Scientist: The target is a thioredoxin-like fold domain-containing protein from Chloroflexota, possibly just one domain of it.

Target: MSEIQVLLVSSFGCKPCQRVKERLQQLRAVFPELRVEEVDLGSEEGTALALRYRLAALPGIVINGRMALVGDVPEALLRQELEAARRVQAR

Starting nanobody: QVQLVESGGGLVQPGGRLRLSCAASGFIFSFIAMQWYRQSPGTERELVAAINPFNGDTDYGDSVKGRFTISRDNAKTTVYLEMNSLKPEDTATYYCSAVQGKRNYWGRGTQVTVSS

Backbone model:
């Protein structure tokens, strides 16, 4: 099963970021192929992602190398995007 | 090169107000979490206020809630601390701080003295 790679662009003390991280961790029960990594916005990698995708809010949610979602995203929308990513990989 | 420069400190009577400014350079400023700390002689630095990137959430130390307000002007690359209803226990050196990655950057500090 191919992995679904999620980069969560975040910052120290970002409460919406922590909520989305928790939702993604819970979704690992439905998506065992899900891998989640946090990237600090102020780091070299996080800054590059934010500039590339013109990020204007936190968190940035990059799925398989594309900025898919931004902000305090509810579980239902995260699940929808992960299901879409799973279908692409099954091809 | 990172630089943080605080200003606006001074001597004020109890009940007075001050506004501190911190001019920042060497960052993509809107991407940086900014903070105010303070320190009195014989104590450790304590967090006063914090503001997230992109004009995000703010947070405050318990002793200053309702009296102090942090804000940022991303166009001017400046963070502010509005201090109202000042008390003698607010007397301290106030430091601007920025977090970039795992590194923490500090200004030189500005003195606030509240005395009758």
């Amino acid at each position: 099963m191919s992995e679904i790679q999620v980069l969560l662009v975040s910052s120290f003390g970002c409460k919406p970021c922590q909520r989305v991280k928790e939702r993604l961790q819970q979704l690992r029960a439905v998506f065992p192929e899900l891998r989640v990594e946090e990237v600090d916005l102020g780091s070299e990698e996080g800054t590059a992602l934010a500039l590339r995708y013109r990020l204007a809010a936190l968190p940035g949610i990059v799925i398989n190398g594309r900025m898919a979602l931004v902000g305090d995203v509810p579980e239902a929308l995260l699940r929808q995007e992960l299901e879409a990513a799973r279908r692409v990989q099954a091809r | 090169q990172v630089q943080l420069v605080e200003s606006g400190g001074g001597l004020v009577q109890p009940g007075g107000r001050l506004r501190l400014s911190c001019a920042a350079s060497g960052f993509i400023f809107s991407f940086i979490a900014m903070q105010w700390y303070r320190q009195s002689p014989g104590t450790e630095r304590e967090l006063v206020a914090a503001i997230n990137p992109f004009n995000g959430d703010t947070d405050y130390g318990d002793s200053v809630k309702g009296r102090f307000t942090i804000s940022r002007d991303n166009a001017k690359t400046t963070v502010y601390l509005e201090m109202n209803s000042l008390k003698p226990e607010d007397t301290a050196t106030y430091y601007c701080s920025a977090v970039q990655g795992k590194r923490n950057y500090w200004g030189r500090g500005t003195q606030v003295t509240v005395s009758s």

Where is the site?

Colleague: It spans the target's loop residues S11 to C14, L41 to S43 and L55 to L58, plus D40 on a strand and K15, P16, T47, A50 and L51 in helices. Numbering is sequential along each chain, without an antibody scheme. All structures and binding effects here are computed, not measured.

Scientist: The first step is G101V, in the nanobody's CDR3. The glycine's backbone hydrogen-bonds to target D40.

Colleague: That is a predicted loss, with no reliable pose. This spot may have little room for a side chain.

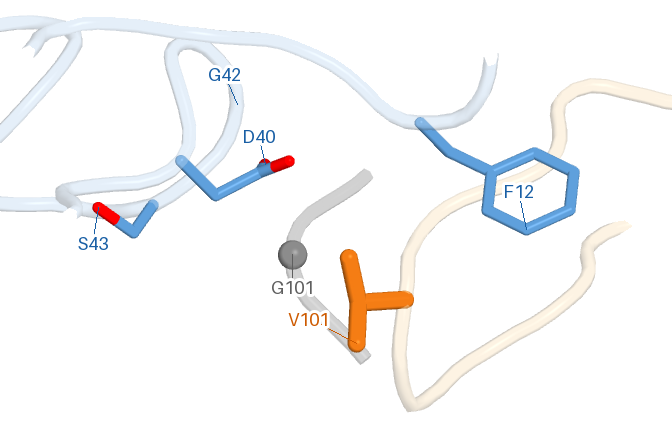
G101V laid onto the parent's pose near target D40, G42 and S43, with the old side chain gray, the new one orange and target residues blue. These views use one predicted model apiece and draw its polar contacts as dashes; the text follows the consensus of the predictions, so the two can differ.

Scientist: What about Q100T next door? The glutamine rests against target G42.

Colleague: Predicted binding is reduced, and the variant has no convincing placement. Threonine may be too short to reach G42.

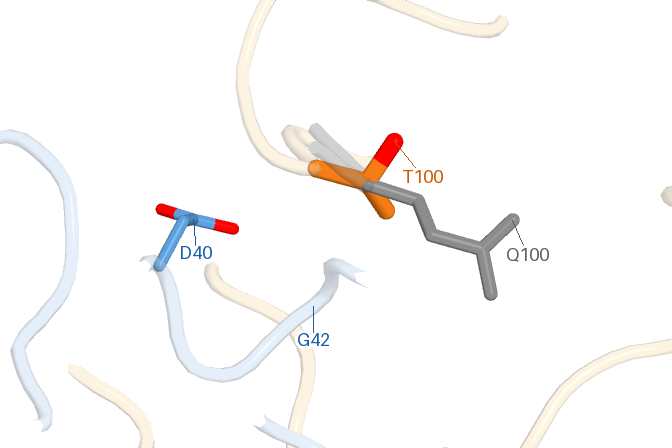
Q100T laid onto the parent's pose, with target D40 and G42.

Scientist: In CDR2, N52S/F54L. N52 grazes target F12, G13 and C14, while F54 lies against target L41 and L55 to L58.

Colleague: A large predicted gain, so this becomes the parent sequence. S52 packs on target C14, and L54 keeps most of the hydrophobic contacts. Binder A33 now meets target F12, and binder N55 packs on target L58 and hydrogen-bonds to its backbone, though binder P53 leaves L58. Smaller side chains probably let the loop settle closer, but neither substitution can be credited alone.

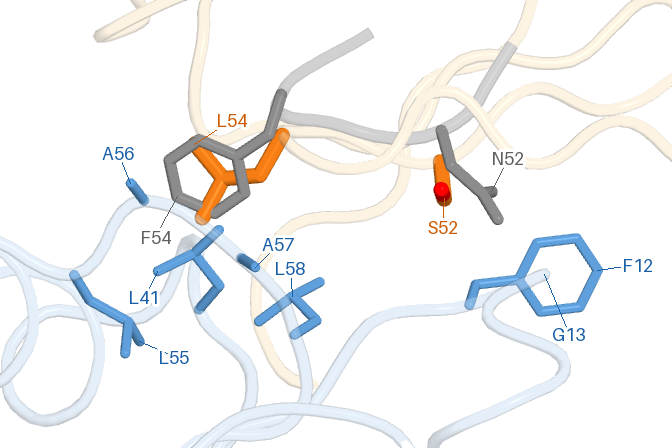
N52S/F54L with target F12, G13, L41 and L55 to L58.

Scientist: And G101D, at the glycine bonded to target D40?

Colleague: It is expected to hurt. The backbone bond survives and the aspartate touches target S43, but a negative charge beside D40 is probably unwelcome.

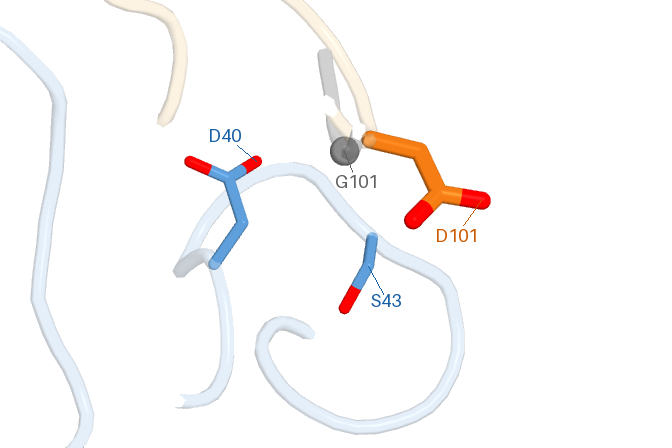
G101D with target D40 and S43.

Scientist: D59P/G101I changes that glycine again, along with a CDR2 aspartate that has no steady contact.

Colleague: The pair comes out far behind in the prediction, without a dependable pose. Isoleucine may crowd the spot as valine seems to, or proline may distort the backbone.

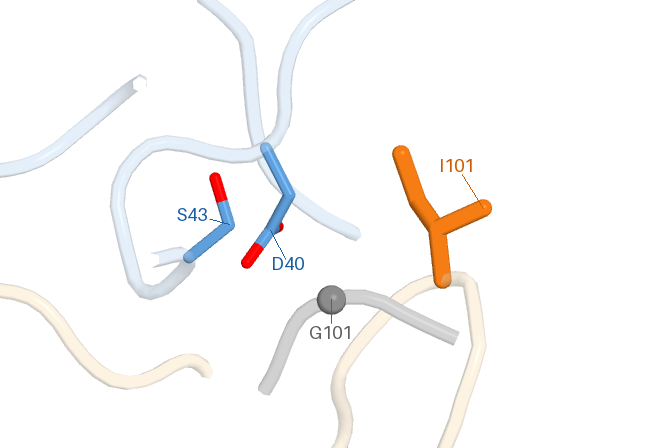
G101I laid onto the parent's pose, with target D40 and S43.

Scientist: In CDR1, F31L/A33D. F31 covers target L41, T47, A50 and L51, and A33 touches target F12.

Colleague: Predicted binding is sharply reduced. L31 loses target T47, D33 only brushes target S11 and F12, and CDR3's hydrogen bonds to target D40 and G42 disappear. A smaller side chain on the hydrophobic patch and a charge beside an aromatic ring could both contribute.

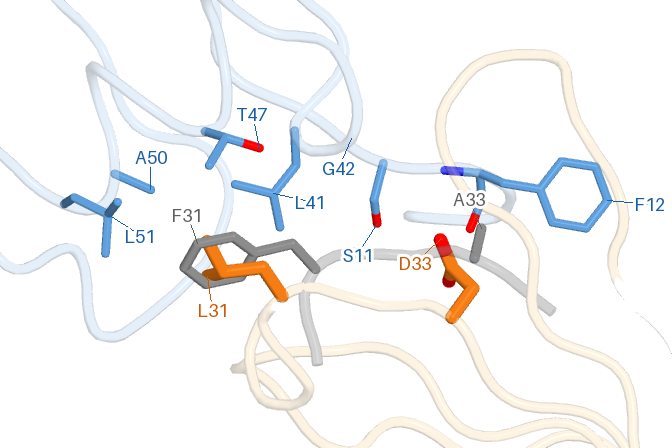
F31L/A33D with target S11, F12, L41, G42, T47, A50 and L51.

Scientist: How does I32Y fare? The isoleucine hardly reaches target G42.

Colleague: It is predicted to weaken binding greatly. Tyrosine packs on G42 and hydrogen-bonds to its backbone, and binder Q100 reaches target S43, but binder S52 loses target C14. The ring may shift the nanobody at CDR2's expense.

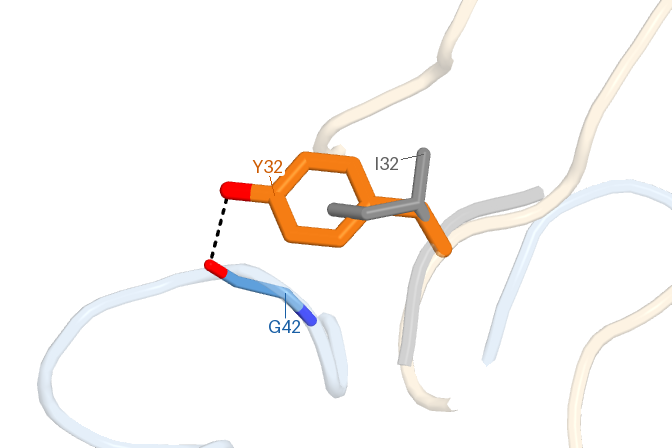
I32Y with target G42.

Scientist: Next is N55K/D59E. N55 packs on target L58 and bonds to its backbone, while D59 has no regular partner.

Colleague: A large predicted loss. K55 merely skims target A56, and E59 target G13. Binder P53 regains target L58, but binder A33 and S52 lose their contacts. Giving up the asparagine's hydrogen bond is a plausible cause.

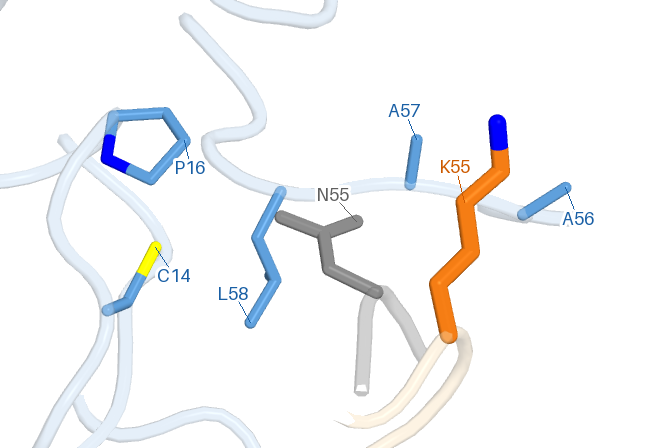
N55K with target C14, P16, A56, A57 and L58.

Scientist: What of I28L, where the isoleucine just grazes target T47?

Colleague: Predicted binding is essentially unchanged, and the parent sequence stays. Leucine grazes T47 too, suggesting a peripheral position.

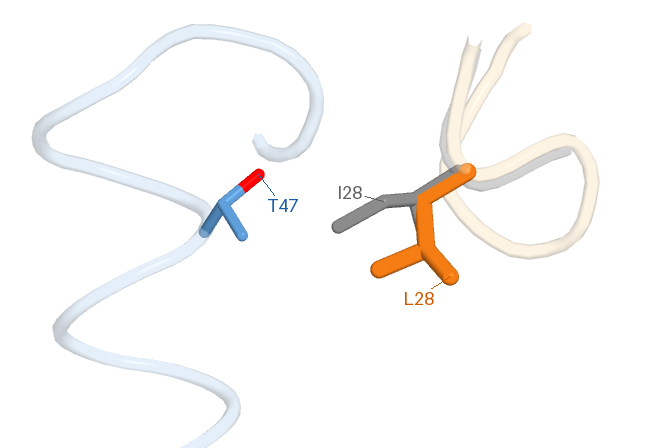
I28L with target T47.

Scientist: Now F31S/D57Y. F31 sits on target L41, T47, A50 and L51, and D57 lightly touches target G13 to P16.

Colleague: This is expected to hurt badly. S31 keeps target L41 and makes a backbone hydrogen bond with target G42, but abandons the helix. Y57 packs on target C14, P16 and L58 and bonds to L58's backbone, while binder S52 and N55 lose packing on C14 and L58. The tyrosine's contacts apparently cannot offset those losses.

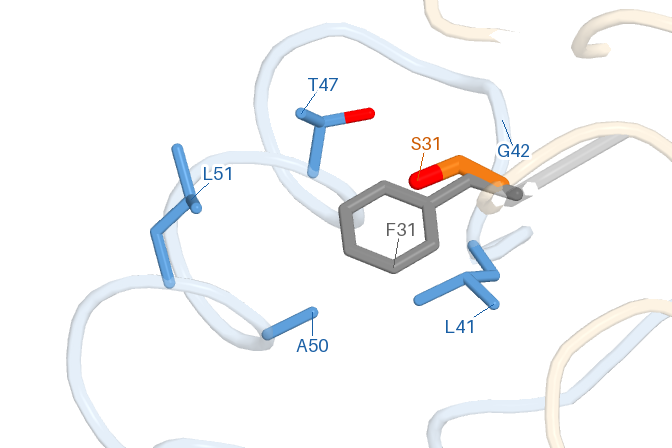
F31S with target L41, G42, T47, A50 and L51.

Scientist: And S52L/V99I? S52 rests on target C14, and V99 in CDR3 is at the fringe of target F12 and D40.

Colleague: Predicted binding drops steeply. L52 packs on target G13 and C14, and I99 on F12, yet binder A33 loses F12 and binder N55 loses target L58 entirely. The added bulk may prop the interface open.

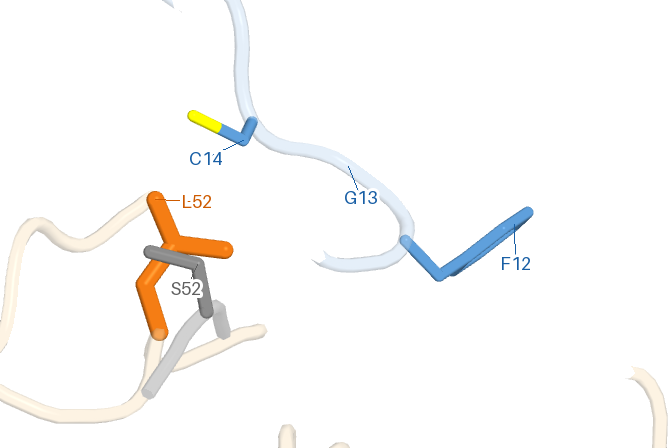
S52L with target F12, G13 and C14.

Scientist: I32A/Q35L alters a slight contact with target G42 and a glutamine that packs on target F12.

Colleague: It comes out behind in the prediction. L35 still meets F12, but A32 has no steady contact, and binder Q100 loses a hydrogen bond to G42's backbone. Perhaps I32 helps position CDR3, though the leucine could also be responsible.

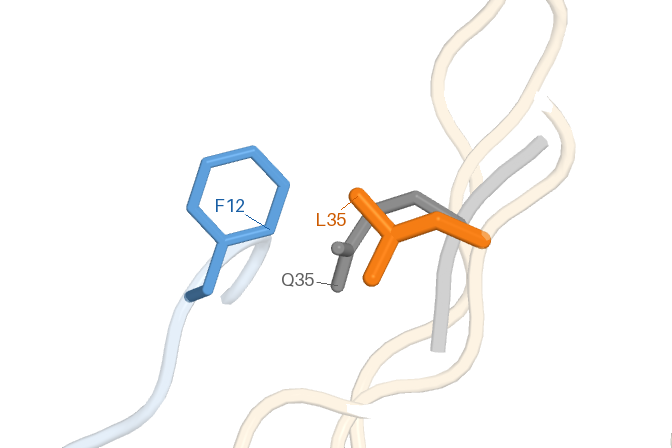
Q35L with target F12.

Scientist: What does I28V do, at the light contact with target T47?

Colleague: It is about neutral in the prediction and is not carried forward. Valine makes no lasting contact, so that touch probably matters little.

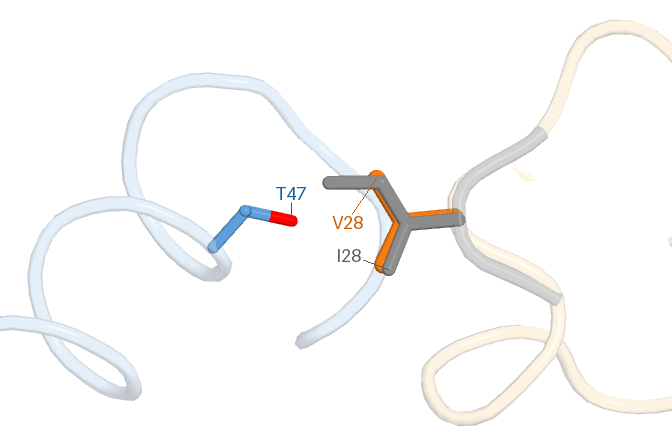
I28V with target T47.

Scientist: Then L54R. The leucine nestles among target L41, A56, A57 and L58.

Colleague: That brings a large predicted loss, and no trustworthy pose emerges. Burying a long, charged side chain in this hydrophobic patch is likely costly.

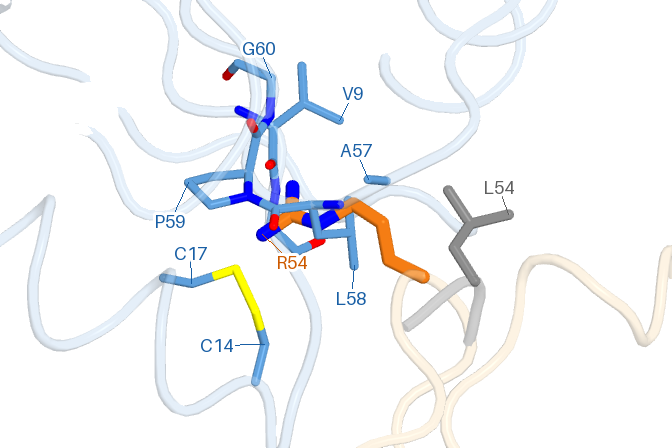
L54R laid onto the parent's pose, with target C14, C17, A57 and L58.

Scientist: What about S52G/P53T? S52 contacts target C14, and P53 contacts target S11 and L41.

Colleague: Predicted binding is much reduced. G52 has no consistent contact, and T53 keeps only L41. Besides shedding contacts, the pair probably makes CDR2 floppier.

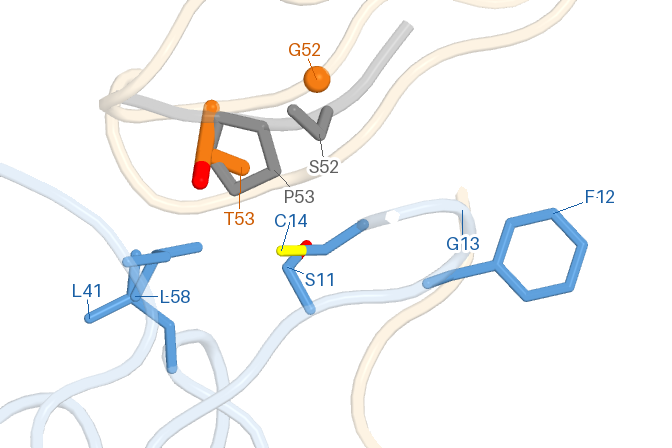
S52G/P53T with target S11 to C14, L41 and L58.

Scientist: S52T/G101L changes the serine on target C14 and the glycine bonded to target D40.

Colleague: Together they are predicted to weaken binding considerably. T52 packs on target G13 instead of C14, and binder A33 loses target F12. L101 keeps the backbone bond and touches target S43. Both positions seem to dislike extra bulk, though their effects cannot be separated here.

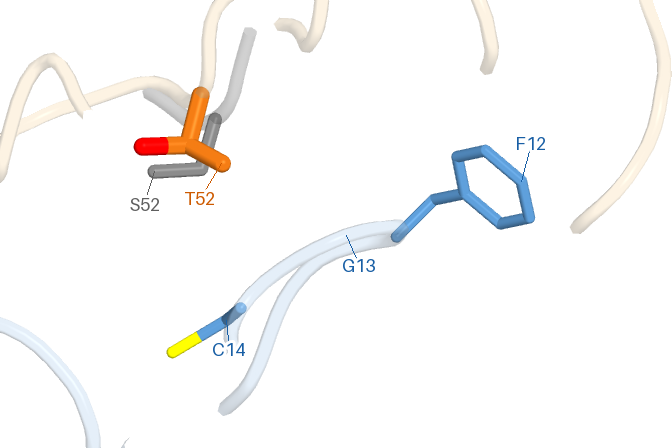
S52T with target F12, G13 and C14.

Scientist: And D59N, at the aspartate with no steady contact?

Colleague: It is expected to help, and it joins the parent sequence. N59 hydrogen-bonds to the backbone of target G13. The likely reason is that an amide can donate a hydrogen bond to a backbone carbonyl, which a charged aspartate cannot.

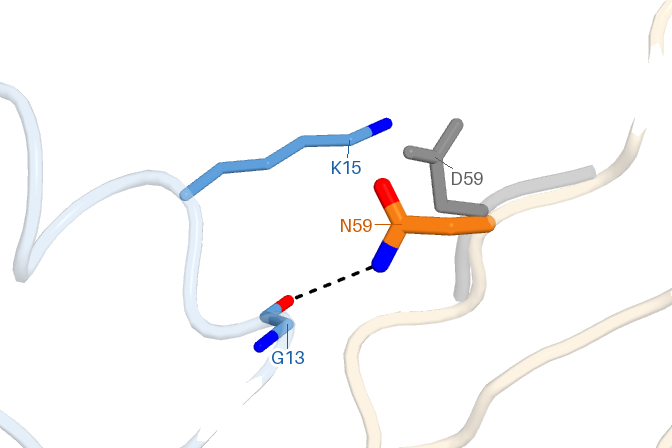
D59N with target G13 and K15.

Scientist: Now A33P/L54F. A33 touches target F12, and in this parent L54 contacts target L41 and L55 to L58.

Colleague: The variant falls far behind in the prediction. Both new residues keep those partners, and binder I28 gains target L51, but binder S52 loses target C14 and binder N55 loses target L58. That reverses CDR2 contacts that arrived with N52S/F54L, hinting that the ring displaces the loop, although proline may contribute.

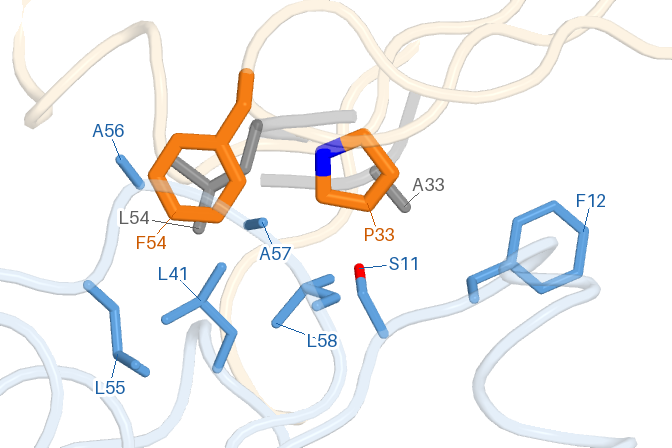
A33P/L54F with target S11, F12, L41 and L55 to L58.

Scientist: How about S52F/D57W? S52 packs on target C14, and D57 skirts target G13 to P16.

Colleague: Predicted binding is greatly reduced, with no credible pose. Two large aromatics probably cannot fit against that stretch.

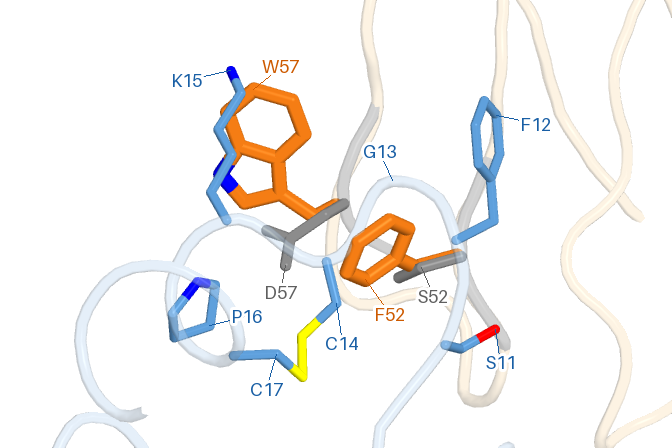
S52F/D57W laid onto the parent's pose, with target S11 to C17.

Scientist: Which design is best overall?

Colleague: The one carrying N52S/F54L/D59N. It comes out far ahead of the start in the prediction, with a moderately confident interface.

Its sequence: QVQLVESGGGLVQPGGRLRLSCAASGFIFSFIAMQWYRQSPGTERELVAAISPLNGDTNYGDSVKGRFTISRDNAKTTVYLEMNSLKPEDTATYYCSAVQGKRNYWGRGTQVTVSS

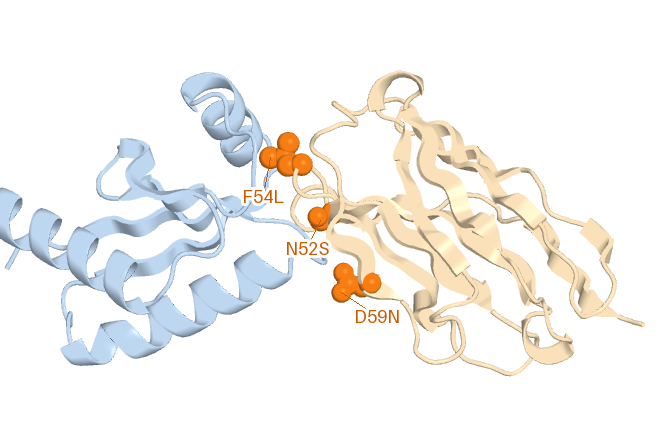
The final complex, with the target pale blue, the binder pale orange and the side chains that differ from the start as orange spheres.

Scientist: So what does this target want from a binder?

Colleague: The predictions favor two hydrophobic anchors: binder F31 across target L41, T47, A50 and L51, and binder L54 against target L41 and L55 to L58. Binder A33, Q35 and A50 surround target F12, while a small serine at binder 52 meets target C14 and binder P53 meets target S11 and L41.

They also favor neutral amides that bond to the target's backbone: binder N55 to L58, N59 to G13 and Q100 to G42. Glycine is preferred at binder 101, whose backbone bonds to target D40, whereas binder 28 tolerates leucine or valine.

The predictions argue against arginine at binder 54, tyrosine at 32, and valine or aspartate at 101. Less certainly, because those substitutions come in pairs, they discourage shrinking F31 or enlarging S52. Extra contacts seem a poor trade when they unseat CDR2.